Stepwise mutation of a nanobody against an EGF-like domain-containing protein

The target was an EGF-like domain-containing protein from Bacteroidota. Both chains are numbered sequentially from their first residue.

Target sequence: MSLSMALLMGMIACQRPAERACNPPCRYDAPCIDGACQCPLPFEGTSCESDARDRFTGTWEGRRRCGGIRSGLRYTIWRHDSLLLFMNIAGSFYGSAEETLQIRLLDPYQIQIPPQILRDTPLYVSGYGEQRRDSLILRLQVQGGANRIDTCYWDLKKR

Starting nanobody sequence: QVQLVESGGGLVQAGGSLRLSCAVSGRTFTILLMGWFRQAPGKEREFVATISWKSGATLYADSVKGRFTISRDTAKNMVFLQMNSLKIEDTALYYCAVLVERSVPEVTLARFYKYWGQGTQVTVSS

All structures and rankings described here were computed; none has been measured.

1. Step 1 combined Leu32→Arg in CDR1 with Thr58→Leu in CDR2. The variant ranked lower than the parent sequence, which was kept. In the parent, Leu32 had no steady target contact, while the backbone of Thr58 hydrogen-bonded to target Gln143. The variant could not be placed on the target with confidence, and the parent's contacts do not show which mutation was at fault.

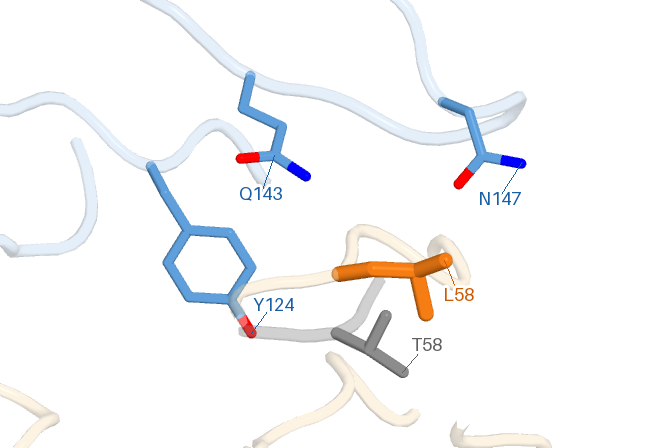
Thr58→Leu, with the old side chain in gray, the new one in orange and target residues Tyr124, Gln143 and Asn147 in blue. In every panel, a dashed line is a polar contact in that particular model; some don't hold up in repeat predictions, and the text doesn't count them.

2. In step 2, Leu33→Ile (CDR1), Leu59→Ile (CDR2) and Phe112→Val (CDR3) were introduced together. This variant also ranked lower, and the parent sequence stood. Leu33 had packed against target Ile117 and Tyr124, and Leu59 against Tyr124; Phe112 had no steady contact. No reliable complex was predicted. Isoleucine is as nonpolar as leucine, so altered side-chain shape, rather than polarity, may have mattered at the first two positions.

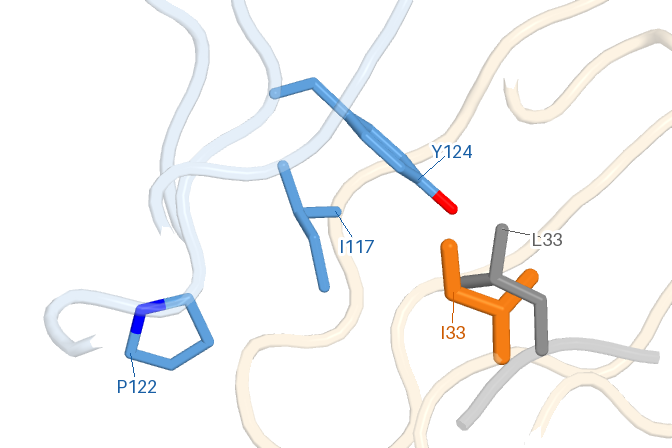
Leu33→Ile, shown with target residues Ile117, Pro122 and Tyr124.

3. Step 3 paired two CDR3 mutations, Pro105→Val and Thr108→Tyr. It ranked below the parent sequence and was not carried forward. Pro105 had packed on target Phe86 and Gln102, with a backbone hydrogen bond to Gln116, and Thr108 had rested on Pro115. The variant's own contacts could not be read with any certainty. Tyrosine is much larger than threonine, and crowding near Pro115 is a possible cause.

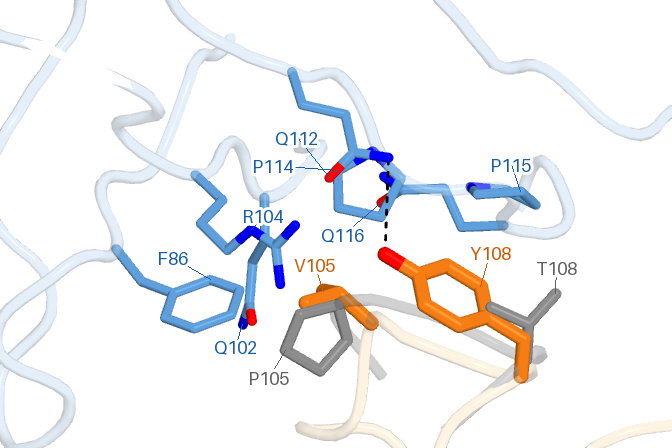
Pro105→Val and Thr108→Tyr, shown with target residues Phe86, Gln102, Arg104, Gln112, Pro114, Pro115 and Gln116.

4. Step 4 changed CDR3 twice, through Arg102→His and Val107→Gln. The ranking fell, leaving the parent sequence in place. Arg102 had formed a salt bridge with target Asp120. Val107 had packed on Pro115, Gln116, Ile117 and Tyr124, and its backbone had paired with that of Pro115. No dependable placement was obtained for the variant. A polar glutamine probably suits this largely nonpolar contact less well than valine.

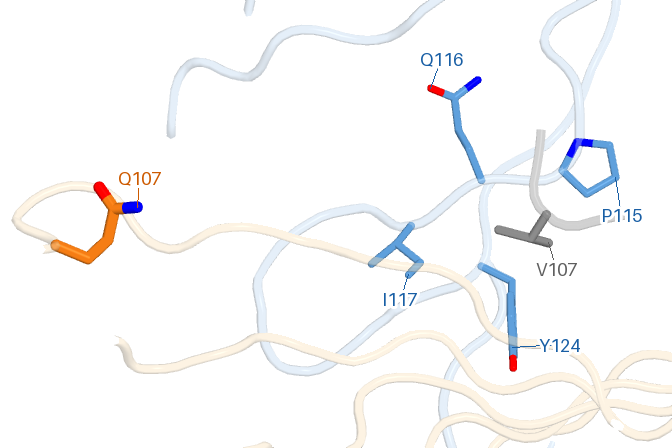
Val107→Gln, laid onto the earlier design's pose, with target residues Pro115, Gln116, Ile117 and Tyr124.

5. Step 5 joined Ser52→Trp in CDR2 to Thr108→Arg in CDR3. The pair ranked lower than the parent sequence and was dropped. Ser52 had packed on target Pro122 and made a backbone hydrogen bond to Tyr124, while Thr108 had packed on Pro115. The predicted complex was too uncertain to interpret. Tryptophan is far bulkier than serine and may have been too large for the space beside Pro122.

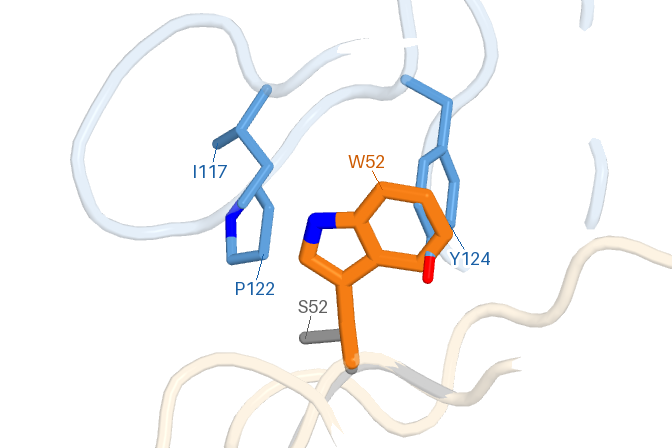
Ser52→Trp, laid onto the earlier design's pose, with target residues Ile117, Pro122 and Tyr124.

6. Step 6 altered two CDR2 residues, Ser55→Lys and Ala57→Leu. Again the variant ranked lower, and the parent sequence was retained. Ser55 had only grazed target Pro122, whereas Ala57 had packed on Tyr124 and hydrogen-bonded to it through its backbone. The model gave no trustworthy arrangement for the new side chains. One inference is that the larger leucine disturbed the close contact with Tyr124.

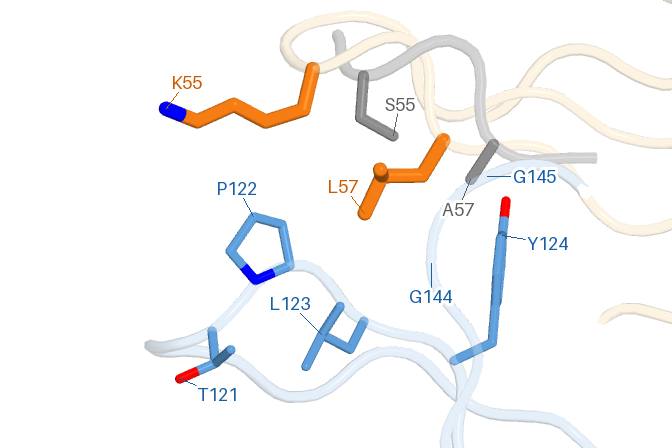
Ala57→Leu and Ser55→Lys, shown with target residues Thr121, Pro122, Leu123, Tyr124, Gly144 and Gly145.

7. Step 7 brought together Ser52→Glu and Ser55→Asp in CDR2 and Ser103→Gly in CDR3. The result ranked below the parent sequence, which remained unchanged. Ser52 had contacted target Pro122 and Tyr124, Ser55 had brushed Pro122, and Ser103 had lightly touched Gln102. The variant lacked a confident predicted complex. Two added negative charges were probably poorly matched to the nonpolar surface of Pro122.

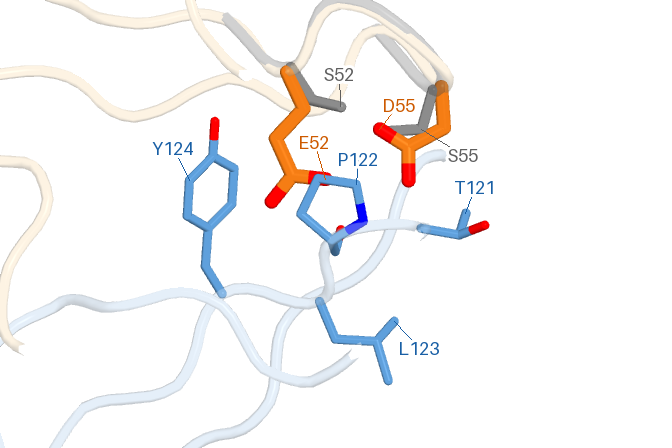
Ser52→Glu and Ser55→Asp, laid onto the earlier design's pose, with target residues Thr121, Pro122, Leu123 and Tyr124.

8. Step 8 made Ser52→Tyr in CDR2 alongside Ser103→Gly in CDR3. This combination ranked lower and did not replace the parent sequence. The serine at 52 had packed on target Pro122 and formed a backbone hydrogen bond to Tyr124; the one at 103 had made only slight contact with Gln102. The variant's position on the target remained unresolved. Tyrosine's size may have been unfavorable at 52, though the glycine could have contributed.

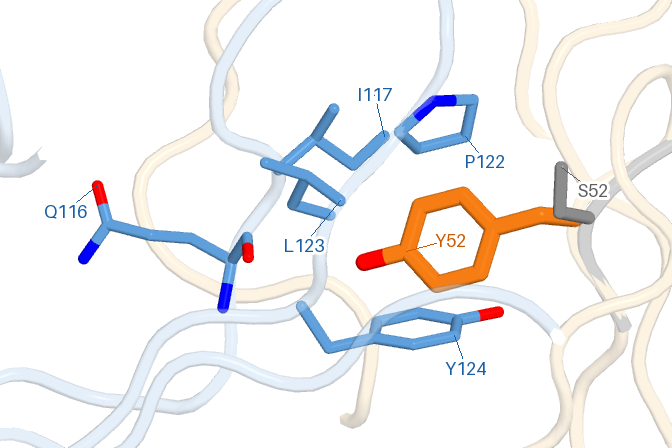
Ser52→Tyr, laid onto the earlier design's pose, with target residues Gln116, Ile117, Pro122, Leu123 and Tyr124.

9. Step 9 combined Ser52→Ile in CDR2 with Val104→Pro in CDR3. It ranked far higher, and both mutations were carried into the new parent sequence. Ile52 packed on target Ile117, Pro122, Leu123 and Tyr124, a wider contact than serine had made. Residue 104 touched Gln102 and Gln116 only lightly before and after. Isoleucine's nonpolar side chain plausibly suits this patch, but the separate effect of proline is unknown.

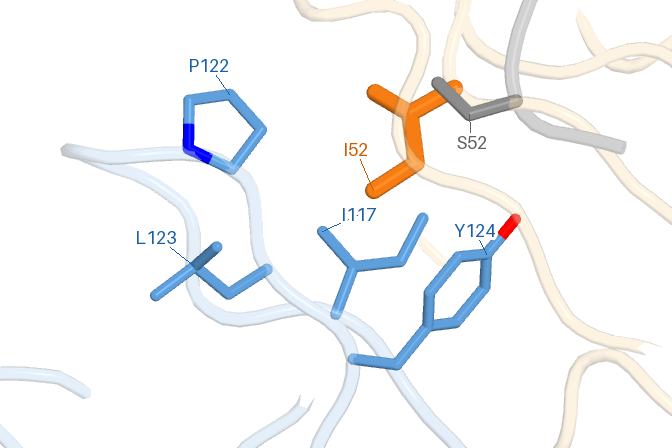
Ser52→Ile, shown with target residues Ile117, Pro122, Leu123 and Tyr124.

10. In step 10, Thr30→Ser (CDR1), Ser55→His (CDR2) and Glu106→Ile (CDR3) were made together. The variant ranked higher, and all three mutations were kept. Residue 30 had no steady contact in either form. His55 retained serine's side-chain hydrogen bond to the backbone of target Pro122 and also packed on Gly144 and Gly145. Glu106 had packed on Pro114 and Pro115; Ile106 instead packed on Phe86, Gln102, Pro114 and Gln116. Exchanging a charged side chain for a nonpolar one probably suited Phe86 and Pro114, although the three effects cannot be separated.

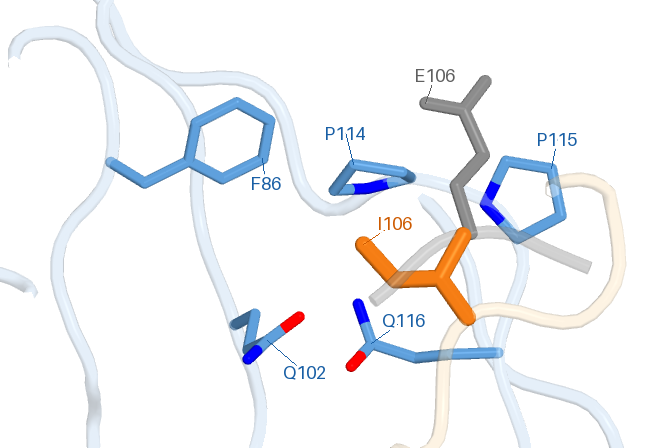
Glu106→Ile, shown with target residues Phe86, Gln102, Pro114, Pro115 and Gln116.

11. Step 11 placed two leucines in CDR2 through Lys54→Leu and Ala57→Leu. The variant ranked far lower, so the parent sequence was unchanged. Lys54 had packed on target Pro122, but Leu54 had no steady contact. Leu57 kept alanine's contacts with Tyr124 and added Gly144. Nearby, His55 lost its packing on Gly144 and Gly145, and Ile51 lost its backbone hydrogen bond to Tyr124. The bulk of Leu57 may have displaced its neighbors.

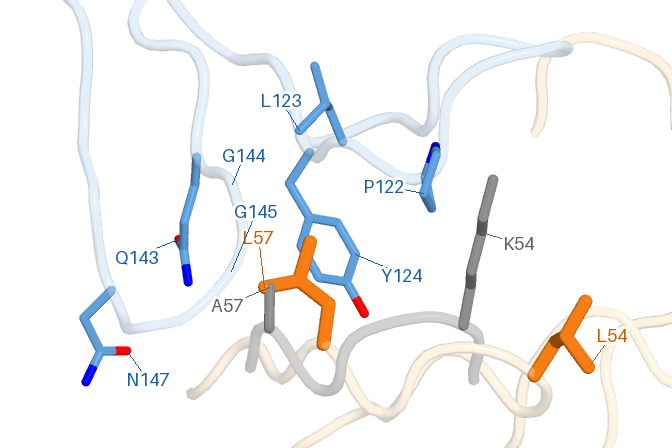
Ala57→Leu and Lys54→Leu, shown with target residues Pro122, Leu123, Tyr124, Gln143, Gly144, Gly145 and Asn147.

12. Step 12 tested Ile52→Met and Thr58→Gln, both in CDR2. It ranked lower than the parent sequence and was set aside. Met52 preserved all of isoleucine's packing and gained a backbone hydrogen bond to target Tyr124. Gln58 kept the backbone hydrogen bond to Gln143 but lost both of threonine's hydrogen bonds to Asn147. Those losses, and that of Lys54's packing on Pro122, may account for the decline.

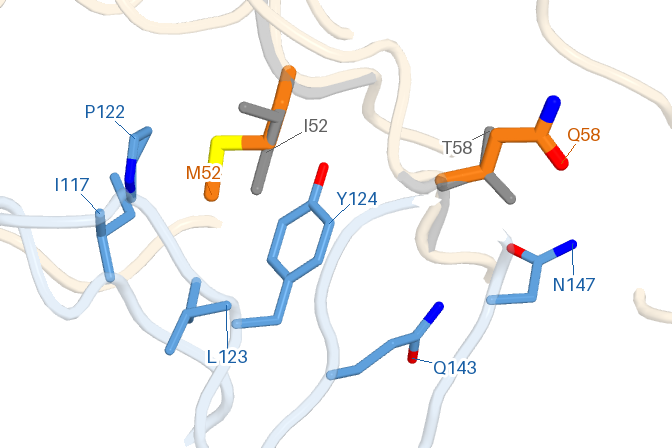
Ile52→Met and Thr58→Gln, shown with target residues Ile117, Pro122, Leu123, Tyr124, Gln143 and Asn147.

13. Step 13 introduced Glu101→Lys and Phe112→Tyr in CDR3. The variant ranked higher, and both mutations entered the parent sequence. Residue 101 kept its backbone hydrogen bond to target Arg119, so the contacts do not reveal what lysine contributed. Phe112 had barely reached Gln102, whereas Tyr112 packed on it and formed a hydrogen bond. Tyrosine's polar hydroxyl, absent from phenylalanine, offers a likely reason.

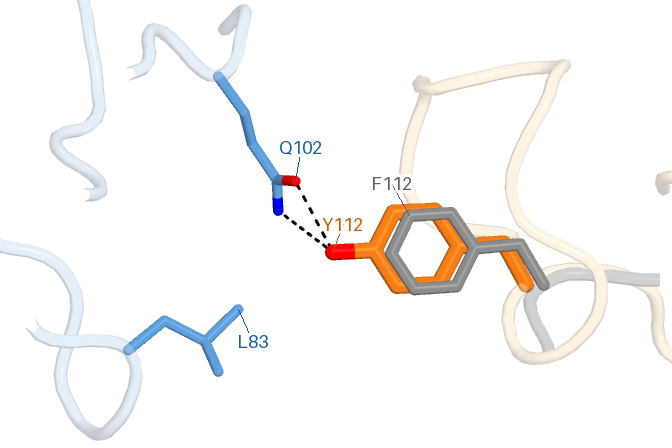
Phe112→Tyr, shown with target residues Leu83 and Gln102.

14. Step 14 comprised Ile52→Leu and Leu59→Met in CDR2 and Pro105→Tyr in CDR3. It ranked far below the parent sequence and was not retained. Leu52 no longer packed on target Pro122 or Leu123, while Met59 kept its contacts with Pro115 and Tyr124. Tyr105 packed on Ile117 but lost proline's packing on Gln102 and Gln116 and its backbone pairing with Ile117. Tyrosine's greater bulk may have disrupted this segment, although the contribution of Leu52 remains unresolved.

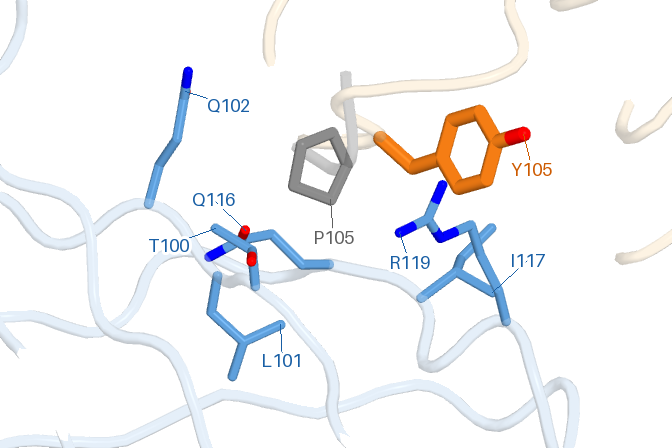
Pro105→Tyr, shown with target residues Thr100, Leu101, Gln102, Gln116, Ile117 and Arg119.

15. Step 15 united Leu33→Ile in CDR1, Ala57→Leu in CDR2 and Val107→Asp in CDR3. The ranking dropped far below that of the parent sequence, which was kept. Leu33 and Ala57 had both packed on target Tyr124, and Val107 on Pro115, Gln116, Ile117 and Tyr124. No confident complex was predicted for the variant. A charged aspartate was probably ill suited to valine's mainly nonpolar surroundings.

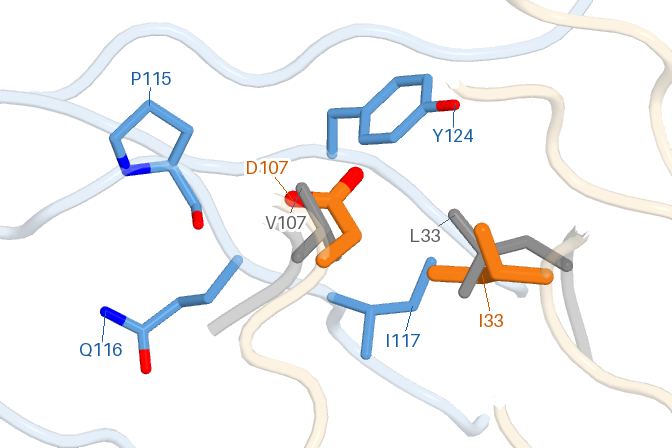
Val107→Asp and Leu33→Ile, laid onto the earlier design's pose, with target residues Pro115, Gln116, Ile117 and Tyr124.

16. Step 16 altered CDR3 through Ser103→Gly and Tyr112→Arg. This variant ranked lower, and the parent sequence stood. Gly103 maintained the backbone hydrogen bond to target Arg119. Arg112, however, only skimmed Gln102, losing tyrosine's packing and hydrogen bond, and Pro105 also ceased to pack on Gln102. The loss of an aromatic side chain at 112 may explain much of the decline.

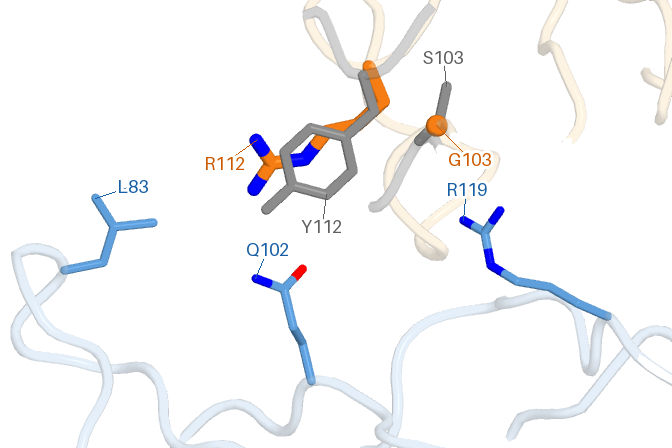
Tyr112→Arg and Ser103→Gly, shown with target residues Leu83, Gln102 and Arg119.

17. Step 17 paired Arg102→Tyr with Ile106→Ser in CDR3. It ranked far lower and was not adopted. Arg102 had only grazed target Arg119, and Tyr102 had no steady contact. Ile106 had packed on Phe86, Gln102, Pro114 and Gln116; Ser106 made only light contacts with Pro114, Pro115 and Gln116. The predicted pose also shifted. Serine is probably too small and polar to replace isoleucine here.

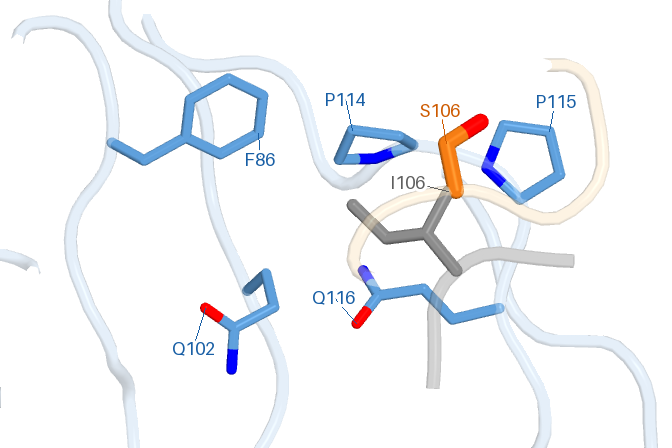
Ile106→Ser, shown with target residues Phe86, Gln102, Pro114, Pro115 and Gln116.

The best design was therefore the parent sequence established at step 13, which was predicted to rank far above the starting nanobody.

Final nanobody sequence: QVQLVESGGGLVQAGGSLRLSCAVSGRTFSILLMGWFRQAPGKEREFVATIIWKHGATLYADSVKGRFTISRDTAKNMVFLQMNSLKIEDTALYYCAVLVKRSPPIVTLARYYKYWGQGTQVTVSS

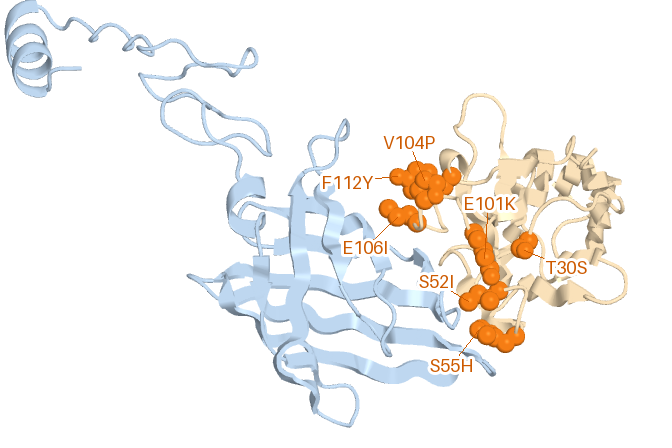
The whole final complex, with the target in pale blue, the binder in pale orange and side chains that differ from the start as orange spheres.

The predictions favor a binder that covers the target's Ile117 and Pro122–Tyr124 surface with a nonpolar side chain at position 52. Isoleucine ranked best there; serine, tryptophan, tyrosine, glutamate, methionine and leucine were all found in lower-ranked designs. In CDR3, they favor valine at 107 and isoleucine at 106, with polar or charged replacements best avoided. Proline at 105 and tyrosine at 112 also appear useful, the latter through Gln102.

Around Tyr124, the predictions favor leucine at 33 and small alanine at 57, where leucine accompanied a lower ranking in all three attempts. Histidine at 55, lysine at 54 and threonine at 58 add contacts with the glycine pair, Pro122 and Asn147, respectively. Because every step combined mutations, these preferences remain provisional, and single mutations would be needed to separate their effects.